Target, a DUF3764 domain-containing protein from unclassified Synechococcus: MSVLVMTVTTVITLKINVPFSEWVKSFDSDLGAQRHAEFGIKPLYRGVSKADRSKIVVIHQAPEGAADAFIQKYGEWISSHGVDLSTAEVGEWLEE

Starting nanobody, numbered sequentially along the chain: EVQLVESGGGLVQAGGSLRLSCVASGIIISYQIMAWYRQPPGNERDWVATITSDSTFYADSVKGRFTVSRDNAKNTLYLQMNSLEPEDTATYYCWDPVNDIWGQGTLVTVSS

Structure prediction before any mutation:
């Protein structure tokens, strides 16, 4: 029986150690866009917490498991532009 | 026991077209995320295209020229390559990211 891979909404919160405006340069970069597309990830939202300027949220539409695979392959790149991956909280949400 | 087998590579003149196939055995790839990569001679493996259950994605270098698709009845992934250029010369691989399985590759050579 084949495994059906569902499209999910992925909500990720992270801490960054650079200003949000600096992190955004990498997230919005051509390289970042291609790396997201490589895993079928469609970015929907990127934001910074009003209460804590070091906390960010990203929201994707992506195949189930794609965010984890992306982090596994590109974790060093993600960390290199200020993300503390040890703070990552990942949730997958269904749109039913 | 699980295999991905690419075929359809060959020698083609610039401006020409080829269709690559990737046949899966031991798994069913319907609706699964699947990808095409290529490795130019002497270079690293580069991402080319990804297909999901509802979308397709392309590297900037191939947009408008390459199309990824699949035939669920044949358990086969395709890459249609049009307007080929010498820079498209590479060994082309299909990849199952869910199971981390690669095919053995098929060589495409584009001559001017």
């Amino acid at each position: 029986m084949s495994v059906l891979v569902m499209t999910v909404t992925t909500v990720i919160t992270l801490k960054i150690n650079v200003p949000f405006s600096e992190w955004v340069k990498s997230f919005d970069s051509d390289l970042g866009a291609q790396r997201h597309a490589e895993f079928g990830i469609k970015p929907l939202y990127r934001g910074v917490s009003k209460a804590d300027r070091s906390k960010i949220v990203v929201i994707h539409q992506a195949p189930e498991g794609a965010a984890d695979a992306f982090i596994q392959k590109y974790g060093e790149w993600i960390s290199s532009h200020g993300v503390d991956l040890s703070t990552a909280e990942v949730g997958e949400w269904l749109e039913e | 026991e699980v295999q991905l087998v690419e075929s359809g590579g060959g020698l083609v003149q610039a401006g020409g077209s080829l269709r690559l196939s990737c046949v899966a055995s031991g798994i069913i790839i319907s609706y699964q995320i699947m990808a095409w990569y290529r490795q130019p001679p002497g270079n690293e493996r580069d991402w080319v295209a990804t297909i999901t259950s509802d979308s397709t994605f392309y590297a900037d270098s191939v947009k408008g020229r390459f199309t990824v698709s699949r035939d669920n009845a044949k358990n086969t992934l395709y890459l249609q390559m049009n307007s080929l250029e010498p820079e498209d010369t590479a060994t082309y691989y299909c990849w199952d990211p869910v199971n981390d399985i690669w095919g053995q590759g098929t060589l495409v050579t584009v001559s001017s």

All structures and binding effects described here are computed and await experimental confirmation.

## Mutant 1: T52D

T52D is predicted to bind far worse than the starting design, which serves as the reference. Thr52 in CDR2 only grazes the target's Gly40 and Pro63, yet with aspartate the complex cannot be modelled reliably. These neighbours offer no countercharge, so a carboxylate may lose water without compensation.

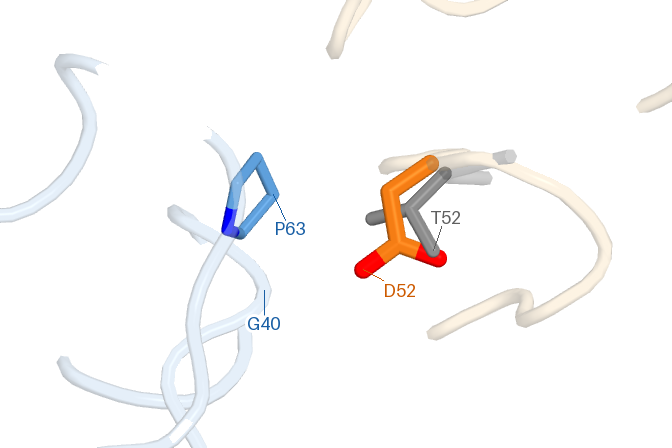
T52D near the target's Gly40 and Pro63, with the old side chain gray, the new one orange and target residues blue. Dashes in these pictures mark polar contacts in a single prediction; a bond that most other predictions lack is treated as absent in the text.

## Mutant 2: Q32H+P97R

Predicted affinity decreases sharply with Q32H+P97R. In the reference, Gln32 of CDR1 brushes the target's Val5, and Pro97 of CDR3 has no lasting partner. The mutant has no dependable binding geometry. Such sparse contacts do not explain the loss, and neither substitution can be blamed individually.

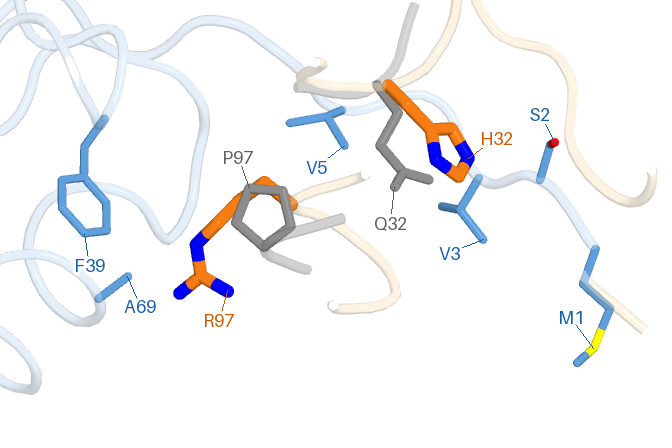
Q32H+P97R with the target's Ser2, Val3, Val5 and Phe39 among the surrounding residues.

## Mutant 3: I28S

I28S leaves predicted binding about the same. Neither isoleucine nor serine at this CDR1 position touches the target consistently, which probably explains the tolerance. The binder's Gln32 settles against the target's Val5 without evident benefit, and Ile28 is retained.

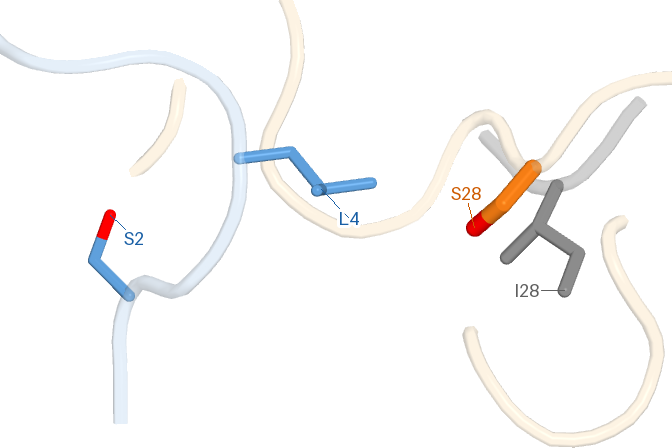
I28S beside the target's Ser2 and Leu4.

## Mutant 4: T50N+A59F

T50N+A59F is expected to hurt binding badly. Both positions lie in CDR2, where Thr50 hydrogen-bonds to the backbone of the target's Glu38 and Ala59 skims its Gln34. The mutant cannot be placed with confidence. Asparagine may miss the hydrogen bond, or phenylalanine may crowd the target's helix; the pair does not distinguish these possibilities.

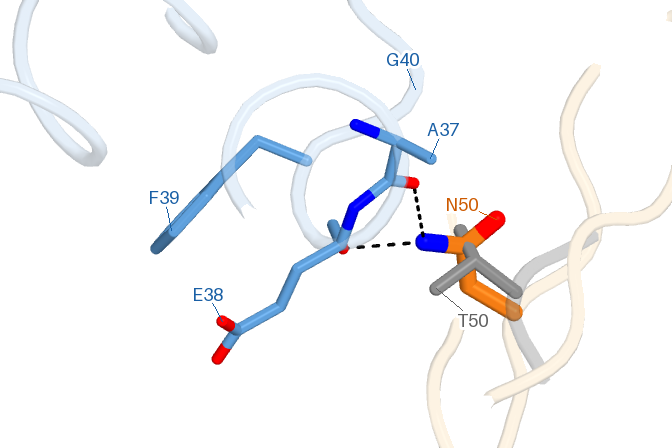
T50N next to the target's Ala37, Glu38, Phe39 and Gly40.

## Mutant 5: Y31D+F57S

The mutant Y31D+F57S is predicted to bind worse. In CDR1, Tyr31 has no steady contact, and Asp31 merely brushes the target's Val5. In CDR2, Phe57 lies across the target's Ala37, Gly40 and Lys42, whereas Ser57 offers only a hydrogen bond to the Ala37 backbone.

The binder's Gln32 gains packing on Val5, but its Ser55 loses a hydrogen bond to Lys42, and its framework Asp60 loses packing and a backbone hydrogen bond with the target's Gln34. Removal of the ring is a plausible cause, though not an isolated one.

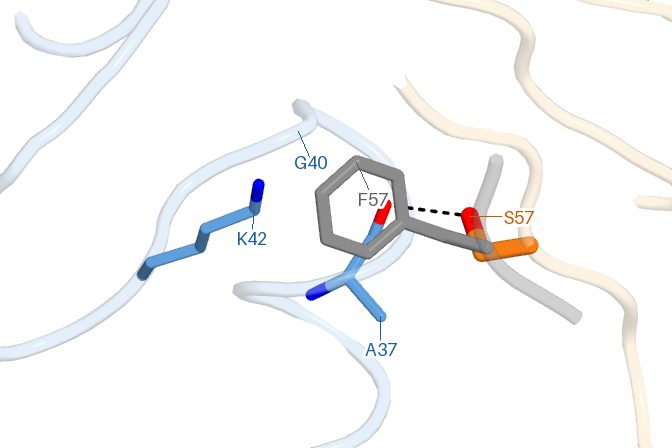
F57S over the target's Ala37, Gly40 and Lys42.

## Mutant 6: T50L

T50L is predicted to impair binding severely. Leucine lacks the hydroxyl with which Thr50 can bond to the target's Glu38 backbone, and no convincing pose emerges. Together with the Asn50 mutant, this suggests a site suited to a compact hydrogen-bonding side chain.

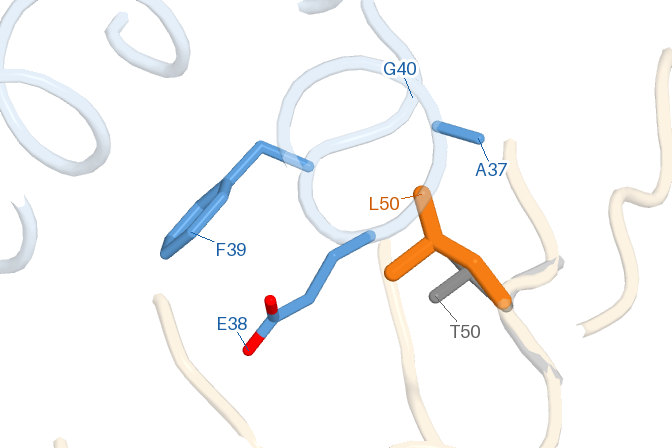
T50L laid onto the reference's pose, near the target's Ala37, Glu38, Phe39 and Gly40.

## Mutant 7: S53H

Predicted affinity is essentially unchanged by S53H. Ser53 in CDR2 hardly reaches Thr7 on a target strand, while the longer histidine both packs against it and hydrogen-bonds to it. The binder's Trp95 also gains the target's Lys73, but Asp60 loosens its hold on Gln34. Gains and losses may cancel, and Ser53 stays.

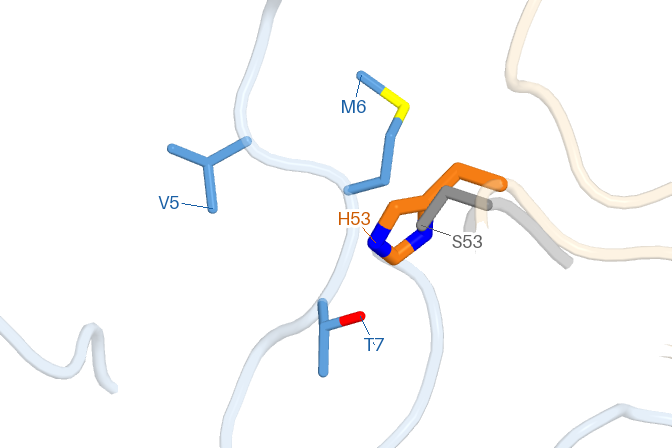
S53H alongside the target's Val5, Met6 and Thr7.

## Mutant 8: F57Q+A59S

F57Q+A59S is predicted to bind much worse. It replaces the ring covering the target's Ala37, Gly40 and Lys42 with a flexible amide, and adds a hydroxyl near its Gln34. The resulting arrangement is uncertain. Suspicion again falls on the loss of Phe57, although Ser59 may contribute.

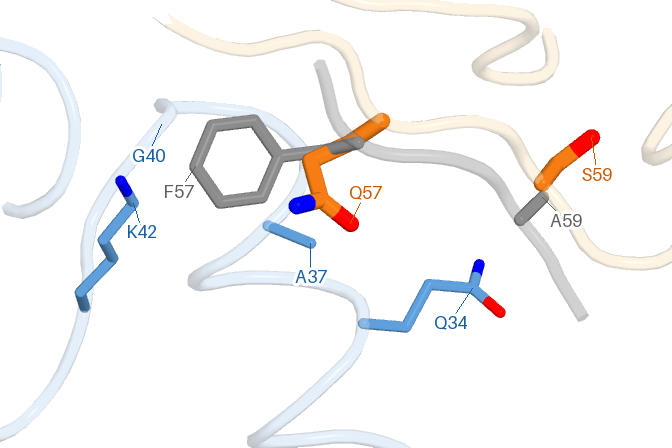
F57Q+A59S with the target's Gln34, Ala37, Gly40 and Lys42.

## Mutant 9: I33T

A large decrease in predicted affinity follows I33T. Ile33 in CDR1 rests on the target's Phe39, and the threonine mutant finds no well-defined pose. Threonine keeps the branched shape but is smaller and polar, probably a poor match for this hydrophobic surface.

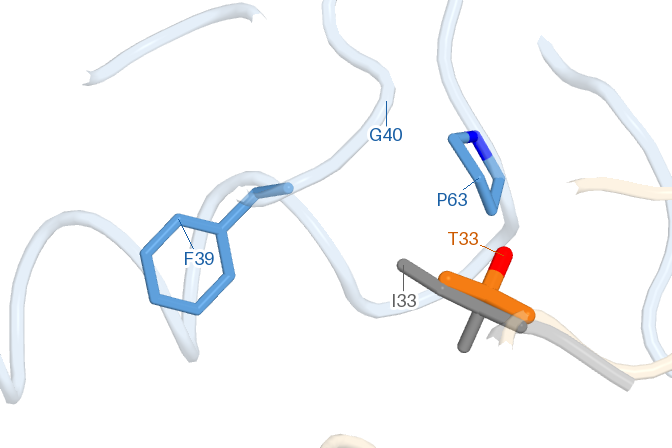
I33T facing the target's Phe39, Gly40 and Pro63.

## Mutant 10: Q32H+I33P

Q32H+I33P is predicted to improve binding and becomes the reference. The nanobody shifts on the target: Pro33 packs on Pro63, where Ile33 used Phe39, and His32 gives up the glutamine's faint contact with Val5.

Elsewhere, the binder's Pro97 takes over at Phe39, Thr52 meets Gly40 and Trp95 reaches Lys73, while Asp60 loses part of its contact with Gln34. Proline is nonpolar and restricts the backbone, which may favor the new fit, but the credit belongs to the pair.

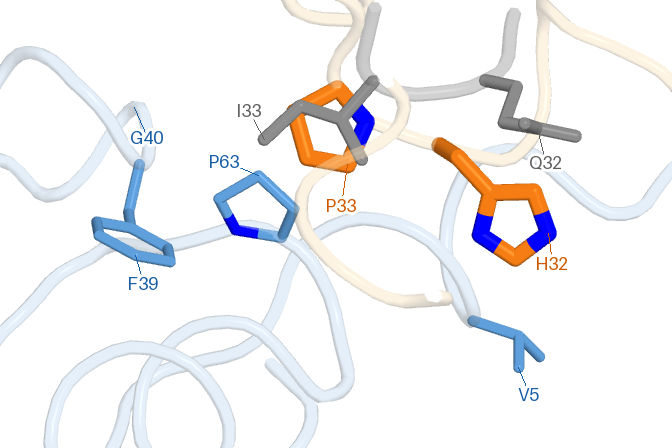
Q32H+I33P with the target's Val5, Phe39, Gly40 and Pro63.

## Mutant 11: P33S

P33S is expected to hurt considerably. The proline ring that sits against the target's Pro63 is gone, and the model no longer settles on a trustworthy complex. Serine, like threonine earlier, brings a hydroxyl to a site that seems to prefer hydrocarbon; added loop flexibility may also matter.

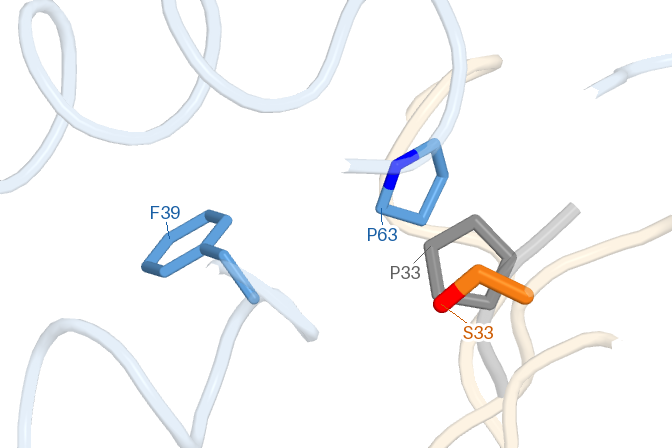
P33S near the target's Phe39 and Pro63.

## Mutant 12: W95I

With W95I, predicted affinity increases, and the substitution is carried forward. Trp95 in CDR3 packs on the target's Phe39 and Lys73, whereas Ile95 makes no persistent contact. The binder's Thr52 also leaves Gly40 and Pro63.

CDR1, however, engages the target's N-terminal segment, with Ile28 on Ser2 and both His32 and Pro33 on Val5. Removing the bulky indole may let this loop seat better, so a residue that touches the target is not necessarily helping.

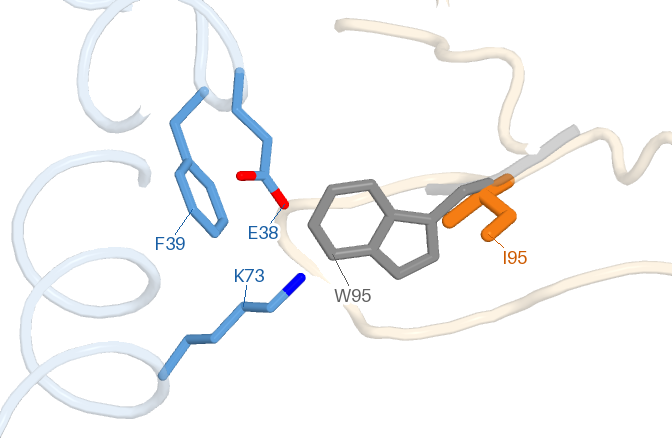
W95I with the target's Glu38, Phe39 and Lys73.

## Mutant 13: F57E

F57E is predicted to bind far worse than the new reference. Glutamate still touches the target's Ala37 but loses the ring's packing on Gly40 and Lys42, and forms no salt bridge with the lysine. This single substitution suggests that covering the patch matters more than offering it a complementary charge.

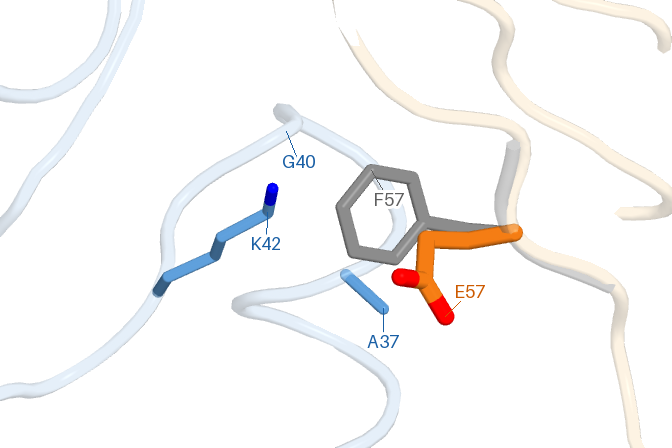
F57E over the target's Ala37, Gly40 and Lys42.

## Mutant 14: H32R

H32R is expected neither to help nor to hurt appreciably. In the current reference, His32 hydrogen-bonds to the backbone of the target's Val3 and packs on Val5, and arginine does the same. Either side chain can apparently supply a donor and some packing surface. His32 is kept.

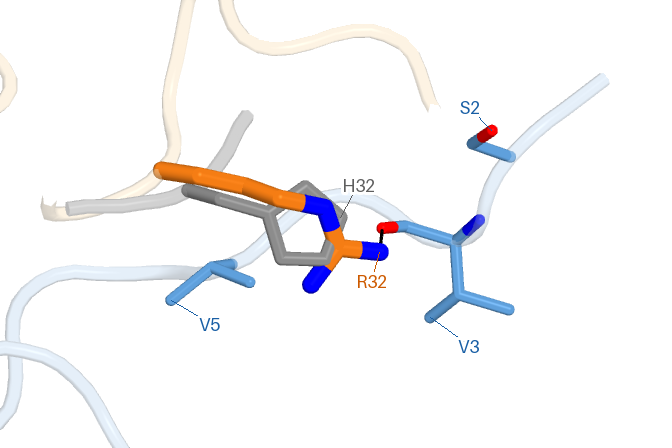
H32R beside the target's Ser2, Val3 and Val5.

## Mutant 15: F57N

Predicted affinity falls steeply with F57N. Of the phenylalanine's partners on the target, asparagine keeps Ala37 and loses Gly40 and Lys42. The binder's Ser55 also loses its hydrogen bond to Lys42, hinting that the ring helps position the lysine. A neutral amide thus appears no more suitable than a carboxylate.

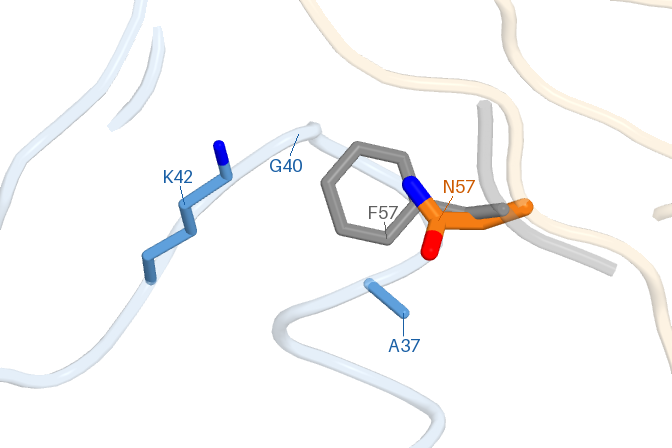
F57N against the target's Ala37, Gly40 and Lys42.

## Mutant 16: I28F+F57R

I28F+F57R is predicted to impair binding greatly. Ile28 now rests on the target's Ser2, and Phe57 still spans Ala37, Gly40 and Lys42; with both replaced, no reliable pose is found. Arginine would bring positive charge close to Lys42, although the bulkier Phe28 could also interfere.

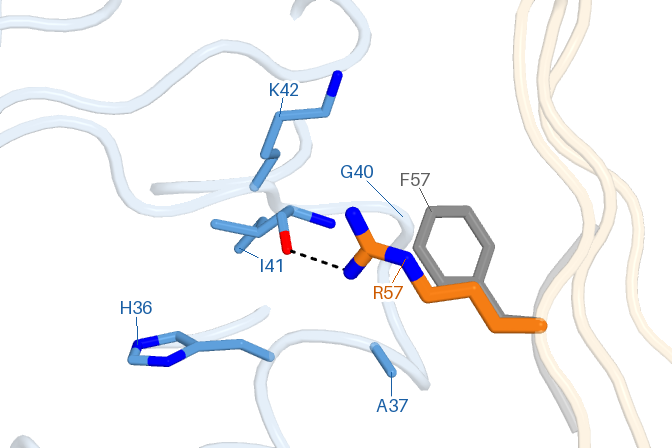
F57R with the target's His36, Ala37, Gly40, Ile41 and Lys42.

## Mutant 17: P97R

P97R is predicted to bind far better and becomes the reference. Like Pro97, Arg97 packs on the target's Phe39, but it adds a hydrogen bond to the Glu38 backbone. Its long chain suits the aromatic neighbour, and its guanidinium is a good donor for a carbonyl near the end of a helix.

The binder's Thr52 regains Pro63, Ser53 bonds to Thr7, and Asp60 recovers its backbone hydrogen bond to Gln34. Lost are the packing of His32 on Val5 and of Val98 on Gly65, and a salt bridge from Asp54 to Lys42.

Q32H+P97R fared poorly in the starting design, yet both substitutions are now present. The difference lies in Pro33 and Ile95, one or both of which presumably allow the arginine to fit.

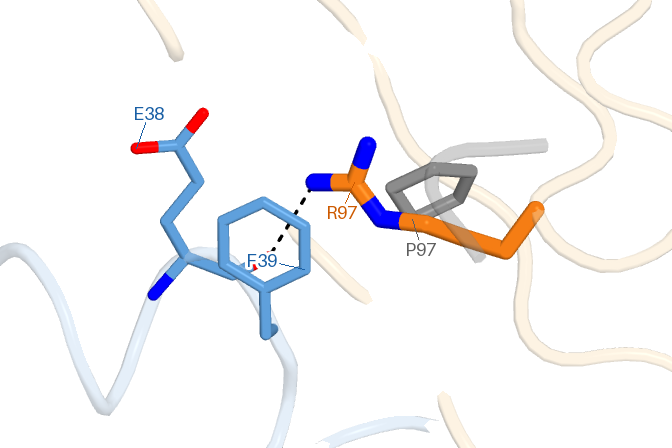
P97R with the target's Glu38 and Phe39.

## Mutant 18: F57I

F57I is expected to hurt binding heavily and is not adopted. Without the ring on the target's Ala37, Gly40 and Lys42, the nanobody's placement becomes uncertain. Isoleucine is also hydrophobic, so the patch probably needs a broad, flat face that a branched chain cannot provide.

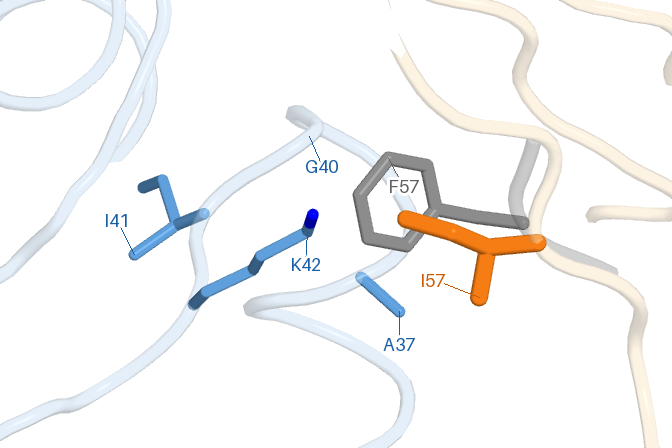
F57I near the target's Ala37, Gly40, Ile41 and Lys42.

## What the predictions favor

The best design, Q32H+I33P+W95I+P97R, has a confidently modelled interface and is predicted to bind far better than the starting nanobody.

Final sequence: EVQLVESGGGLVQAGGSLRLSCVASGIIISYHPMAWYRQPPGNERDWVATITSDSTFYADSVKGRFTVSRDNAKNTLYLQMNSLEPEDTATYYCIDRVNDIWGQGTLVTVSS

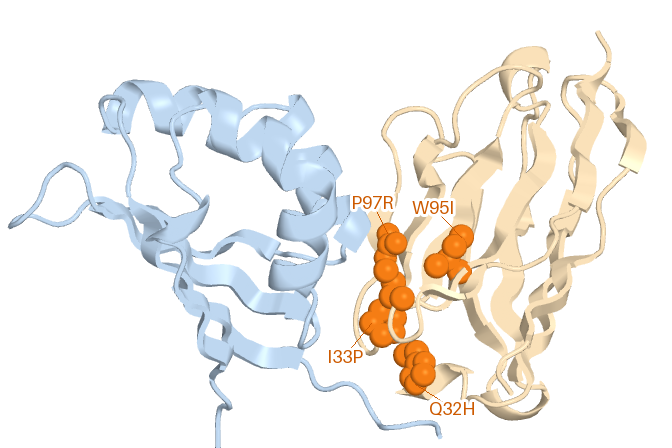
The final complex, with the target pale blue, the binder pale orange and the side chains that differ from the start as orange spheres.

The predictions favor a binder built around the target's helix from Gln34 to Phe39. The target's Glu38 is central: the binder's framework Tyr37 hydrogen-bonds to it, Trp47 packs on it, and Thr50 and Arg97 bond to its backbone. Arg97 also covers Phe39, while Tyr58 and Asp60 hold Gln34. Next to the helix, the target's Ala37, Gly40 and Lys42 call for the aromatic face of Phe57, with Ser55 bonding to the lysine.

On the other side, a compact nonpolar residue at binder position 33, proline in the best design, covers the target's Val5 and Pro63. The binder's Ile28, Tyr31 and His32 engage the N-terminal segment, including a backbone-to-backbone hydrogen bond from Tyr31 to Val5. Positions 28, 32 and 53 tolerate some variation in the backgrounds tested.

The models argue against replacing the binder's Phe57 with a polar, charged or branched side chain, and against leucine at 50, aspartate at 52 or a small hydroxyl residue at 33. Once CDR1 is remodelled, they prefer isoleucine to tryptophan at 95, and arginine at 97 is favored only in the design carrying both Pro33 and Ile95.